The target is a DUF5666 domain-containing protein from Microvirgula, possibly just one domain of it.

Target sequence: MLLIAALAGGLALPAQALPPPQAGQLLNVGADAVVAVRLDAVRRDGPSWTIWATVDEVFRAPLRRGDVIQISGFGGDRAPQVGARLVVALERRGAWWSLPSQDQAFPDSPALRAALRRG

Starting minibinder: NLSPNEVEFEGGRKLVLPPSDDGPIVMPKRIPVKGKEELVAFAYMKKNGKEIKKAFVVPEDEPEPVEVSFDEVDPEDVKEFEEFVEAQLRAR

Every structure and every effect on binding described here comes from computation, not from measurement.

What does P4Y + E6L + E8I + V26Y do to the starting design?

Prediction: The candidate is far inferior by the score and cannot be placed reliably on the target. In the parent, the current best design, Glu8 in the first strand pairs backbone to backbone with the target's Val42, and Val26 in the third strand rests against target Trp52. Tyrosine may crowd the latter spot, but any of the replacements could be responsible.

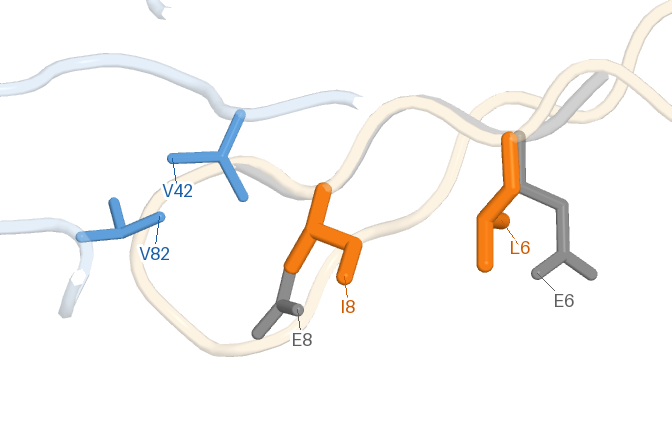
E8I and E6L near target Val42 and Val82, with old side chains in gray, new ones in orange and target residues in blue. Only one of the repeated predictions is pictured each time, with dashes for its possible hydrogen bonds; the discussion ignores those that don't recur across predictions.

How does P4W + E8T + R30N + A87F fare?

Prediction: By the score it is far inferior, with no dependable binding mode. The parent's Arg30, on the third strand, forms a salt bridge with target Asp40, which neutral asparagine cannot reproduce. That is a plausible cost, though it comes entangled with another change at position 8 and bulky rings in a loop and the helix.

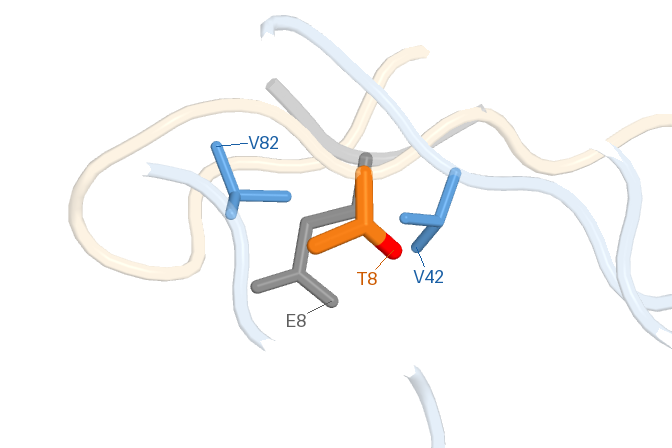
E8T beside target Val42 and Val82.

What happens with E8D + P28E?

Prediction: This pair is far inferior by the score, and its placement is uncertain. The parent's Pro28, in the third strand, lies against target Trp52, where a carboxylate would probably be unwelcome. Aspartate is also a poor strand former and might disturb the pairing with target Val42.

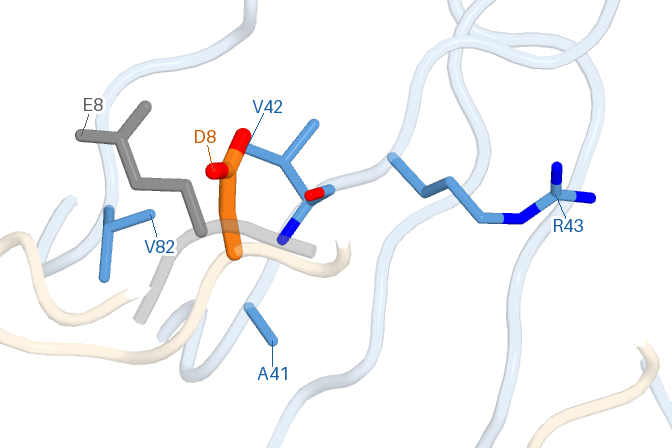
E8D laid onto the parent's pose, near target Ala41, Val42, Arg43 and Val82.

Where does V7I + F9L lead?

Prediction: It is superior by the score and becomes the parent. Both replacements sit in the first strand. Ile7 keeps valine's contact with target Arg43 and also reaches Trp52, while Leu9 meets Trp52 where phenylalanine met target Ala41. The binder's Pro28 and Leu39 pick up target Val68, although Val26 loses a backbone hydrogen bond to Trp52. Fuller nonpolar cover of the tryptophan may explain the gain.

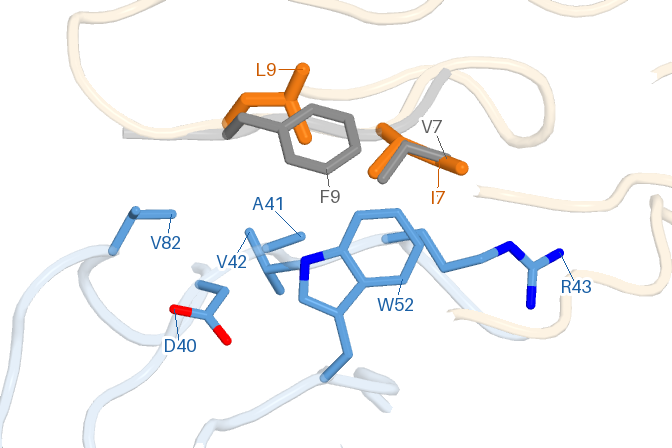
V7I and F9L among target residues including Ala41, Arg43 and Trp52.

What comes of N1D + L9F + L39F + A91S?

Prediction: The score rates this candidate inferior. Phe9 returns from the target's Trp52 to its Ala41. In the fourth strand, Phe39 trades target Val68 for Asp40, a less natural partner for an oily ring. Ser91 still touches target Trp96, but the binder's Phe84 no longer does, and Glu10 leaves target Val82. The cost may be spread over these small losses.

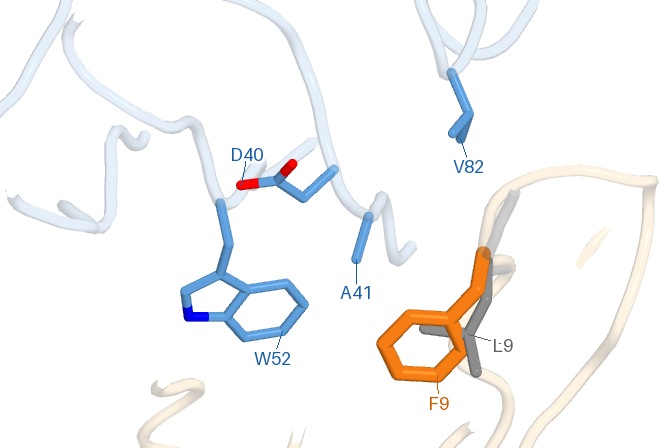
L9F with target Asp40, Ala41, Trp52 and Val82.

What is the effect of E6D + L39T?

Prediction: The result is inferior by the score. Position 6 only grazes the target with either acid, whereas the shorter Thr39 gives up leucine's contact with target Val68. Ile7 slips off target Trp52, and the binder's Arg30 loses a hydrogen bond to target Thr54 and nears the like-charged target Arg38. Leu39 may have been supporting the neighboring contacts.

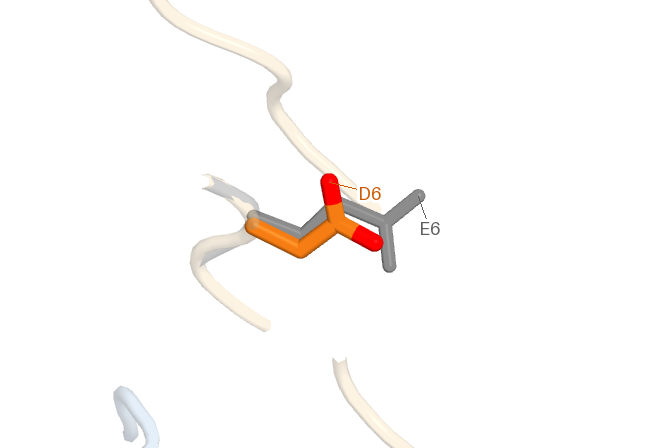
E6D, with no target residue close enough to draw.

How does the design respond to S3D + E10Q + V26E + P28S?

Prediction: It is far inferior by the score, and no trustworthy complex emerges. Glutamine removes the charge behind the salt bridge from the binder's Glu10 to target Arg38. Meanwhile Val26 and Pro28, both against target Trp52, turn polar. Either loss could matter.

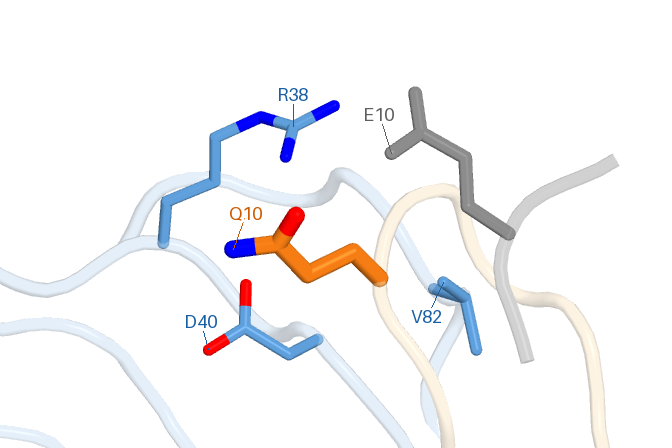
E10Q laid onto the parent's pose, beside target Arg38, Asp40 and Val82.

What about L2W + I7R?

Prediction: Far inferior by the score, this candidate has no convincing position on the target. The parent's Leu2, in the opening loop, nestles against target Val42 and Trp49, and Ile7 lies against target Arg43 and Trp52. Arginine at 7 would bring positive charges together, a likely problem, though the bulk of tryptophan may contribute.

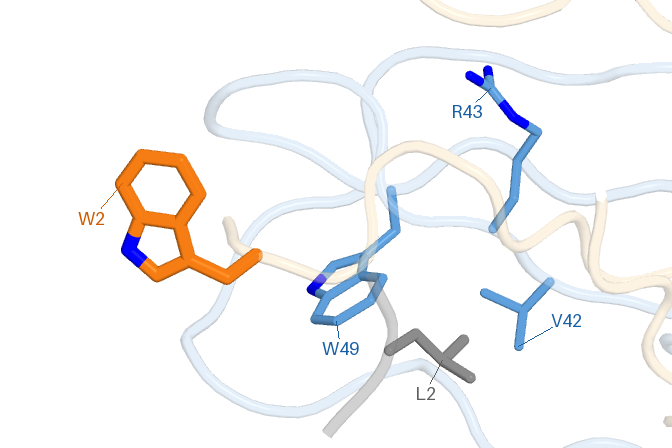
L2W laid onto the parent's pose, near target Val42, Arg43 and Trp49.

What does E8L + L9F + A87E + Q88M bring?

Prediction: The candidate is superior by the score and takes over as the parent. Leu8 keeps the backbone pairing with target Val42 and offers it a nonpolar neighbor, while Phe9 spans target Ala41 and Trp52. In the helix, Ala87 only brushed target Trp96, but Glu87 reaches the adjoining loop, touching Gly94 and hydrogen bonding to the backbone of Ala95. Met88 gives Trp96 a greasier partner than glutamine. L9F also appeared in an inferior candidate, so the other replacements may supply the gain, though none is isolated.

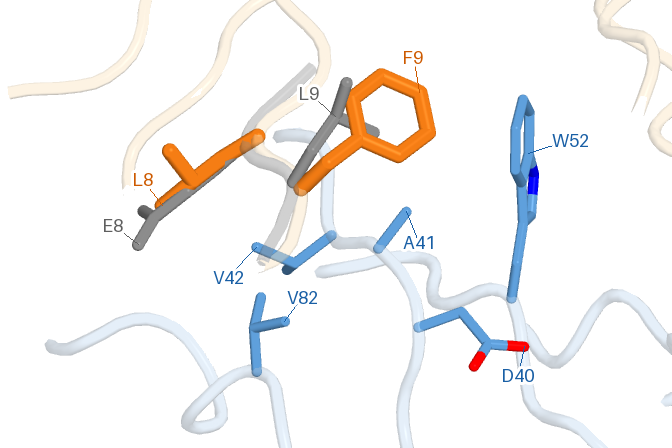
E8L and L9F near target Ala41, Val42, Trp52 and Val82.

How does V26W + A41Y compare?

Prediction: By the score, it is far inferior. Trp26 still touches target Trp52 but lacks the backbone hydrogen bond that Val26 makes to target Gln70 in this parent. The binder's fourth-strand Ala41 also touched Trp52, whereas Tyr41 merely skims the target's Asp40 and Ala41. Phe9 loses Trp52 as well, suggesting that two large rings overfill this area.

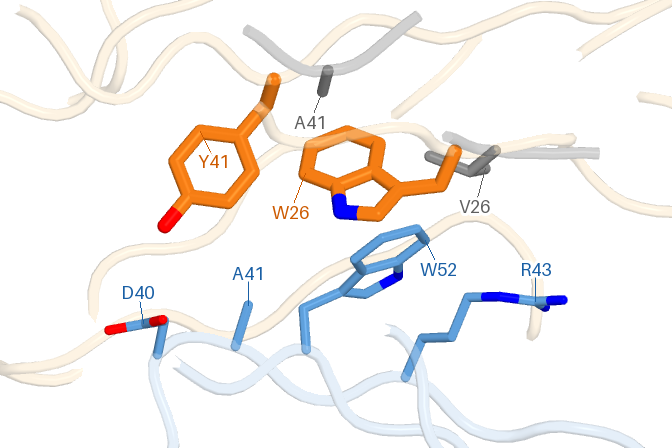
V26W and A41Y around target Asp40, Ala41, Arg43 and Trp52.

What does P28M do alone?

Prediction: It is superior by the score, giving a new parent. Proline touched target Trp52, Val68 and Gln70, while methionine lies against target Ala41 and Trp52. Phe9 leaves Trp52, and the binder's Pro4 and Pro24 regain contact with target Arg43. A flexible nonpolar chain may fit beside the tryptophan more snugly, and removing proline restores a backbone NH to the strand. Here the credit belongs to one replacement.

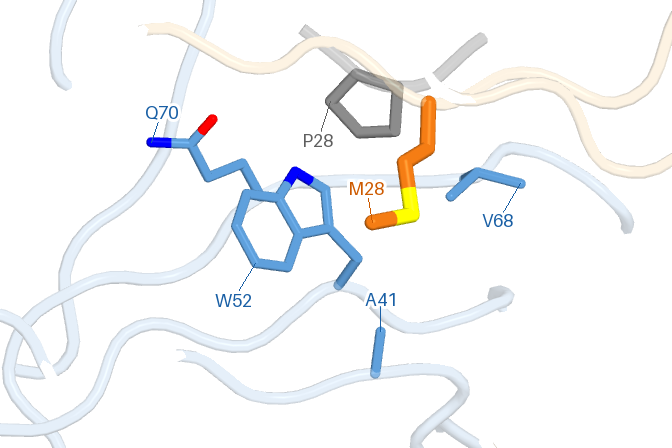
P28M with target Ala41, Trp52, Val68 and Gln70.

What follows from L2W + F9V + L39I + E87W?

Prediction: This combination is inferior by the score. Trp2 keeps target Trp49 but exchanges Val42 for Arg44, Val9 hardly reaches target Ala41, and Ile39 settles against target Asp40. Trp87 touches target Gly94 and Trp96 but forfeits glutamate's hydrogen bond to Ala95. The complex survives L2W here, hinting that I7R was the larger problem in their earlier pairing.

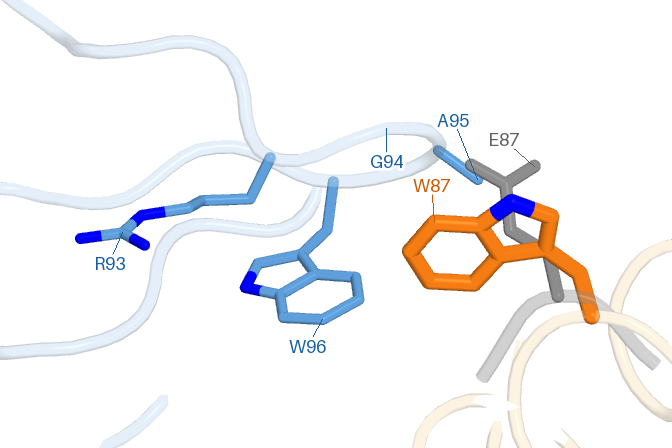
E87W beside target Arg93, Gly94, Ala95 and Trp96.

What is the outcome of I7V + V57A?

Prediction: The score is about level, and the parent stays. Val7 holds target Arg43 but falls short of Trp52, and the binder's position 57 makes no lasting contact either way. Isoleucine's extra reach seems dispensable in this background.

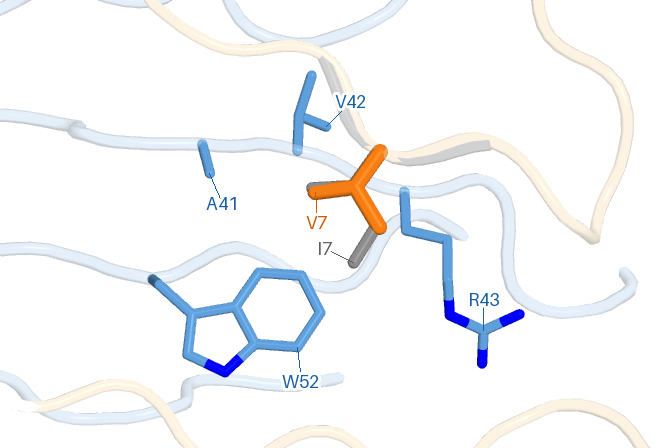
I7V near target Ala41, Val42, Arg43 and Trp52.

How does P4E perform?

Prediction: It is comparable by the score, so it is not carried forward. Glu4 preserves the loop's backbone hydrogen bond to target Arg43, adds contact with Arg44 and hydrogen bonds to the backbone of target Gly46. The added contacts bring no clear benefit, perhaps because proline's rigidity is lost.

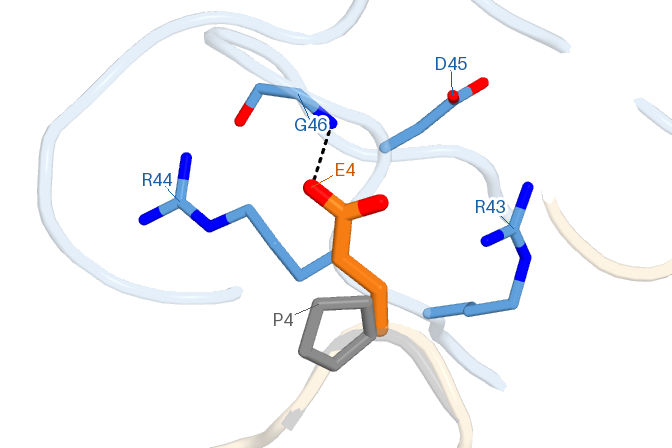
P4E alongside target Arg43, Arg44, Asp45 and Gly46.

What about F9I + E87Y?

Prediction: The candidate roughly ties by the score, and the parent remains. Ile9 has only a faint contact with target Ala41. Tyr87 loses the hydrogen bond to target Ala95 but spreads across Gly94, Ala95 and Trp96. Gains and losses may cancel, and neither Phe9 nor that hydrogen bond looks essential.

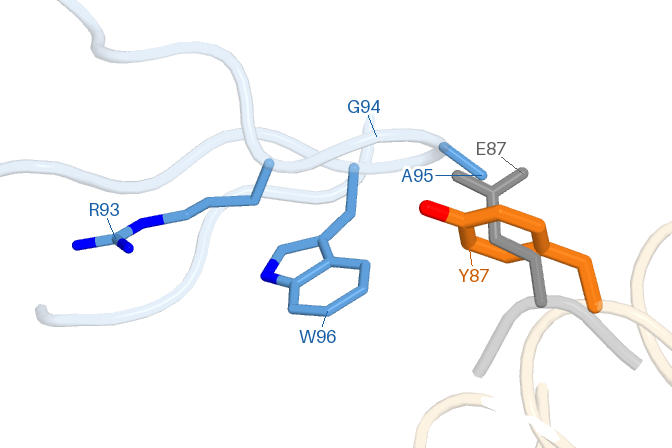
E87Y with target Arg93, Gly94, Ala95 and Trp96.

Where does P4E + E6S + M28G + R30F take the design?

Prediction: It is far inferior by the score, and the binder sits differently. Gly28 has no side chain to offer target Ala41 and Trp52, and instead pairs with the backbone of target Asp40. Phe30 leans on target Arg38, abandoning arginine's links to Asp40, Thr54 and Val68. Ser6 hydrogen bonds to target Gln81, while Glu4 drifts away. Since P4E alone was neutral and position 6 was peripheral, the third-strand replacements are the likelier causes.

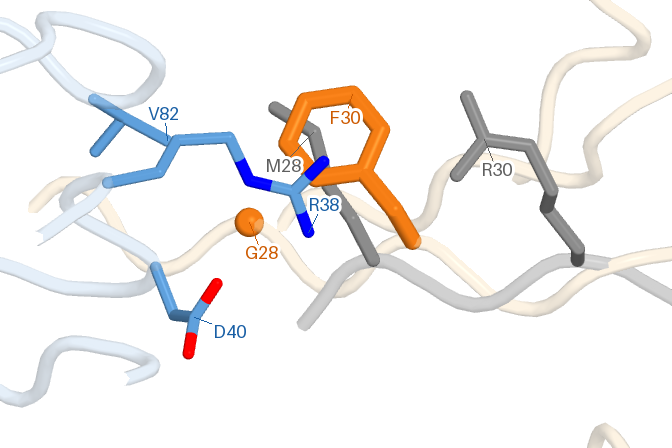
R30F and M28G near target Arg38, Asp40 and Val82, with the old binder laid onto the new pose.

What does D22G + E38R change?

Prediction: By the score it is essentially unchanged, and the parent is kept. Neither the binder's loop position 22 nor its fourth-strand position 38 engages the target consistently, before or after, which probably explains the indifference.

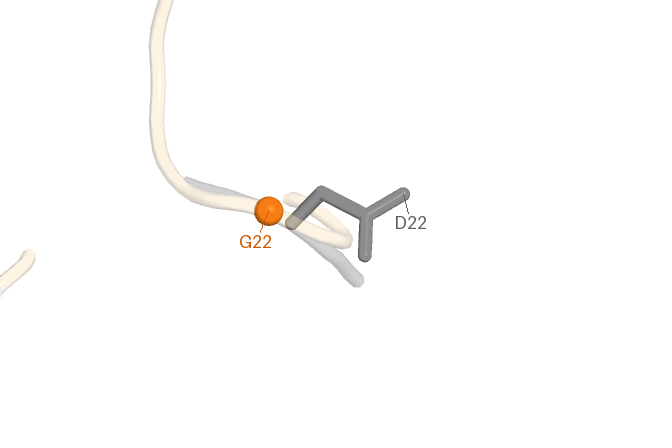
D22G, with no target residue near enough to show.

The best design overall is the P28M candidate, which differs from the start by V7I + E8L + P28M + A87E + Q88M, with Phe9 restored. It is far superior to the start by the score, and its interface is predicted with confidence.

Final sequence: NLSPNEILFEGGRKLVLPPSDDGPIVMMKRIPVKGKEELVAFAYMKKNGKEIKKAFVVPEDEPEPVEVSFDEVDPEDVKEFEEFVEEMLRAR

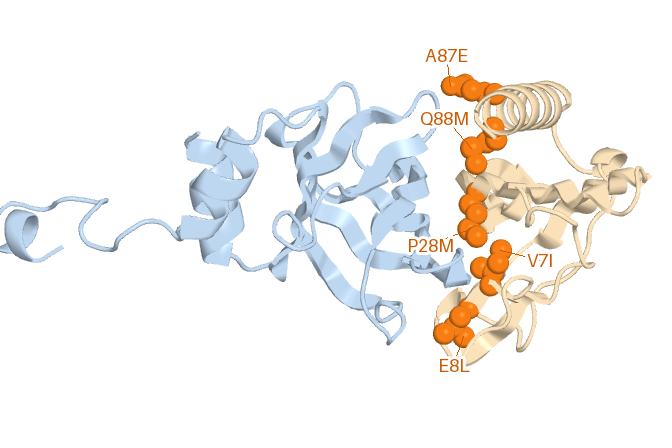
The final complex, with the target in pale blue, the binder in pale orange and side chains that differ from the start as orange spheres.

The predictions favor a binder that pairs a strand with the target's Val42 and surrounds its Trp52 with moderately sized nonpolar side chains. Leucine serves at the pairing position, 8, with Leu2 covering target Val42 and Trp49. Around Trp52, the preferred set is isoleucine or valine at 7, valine at 26 and methionine at 28, the only replacement to improve the design alone. Position 9 accepts several nonpolar residues.

The favored designs also keep complementary charges, with Glu10 facing target Arg38 and Arg30 facing target Asp40. On the helix, Met88 and Ala91 cover target Trp96, Phe84 meets Ala95, and glutamate or tyrosine at 87 reaches the Gly94–Ala95 loop.

The predictions argue against charged or polar residues at 7, 26 and 28, glycine at 28, large rings at binder positions 26 and 41, replacing Leu39, and removing either salt bridge. These warnings all come from combined replacements, so each is less certain than the preference for Met28.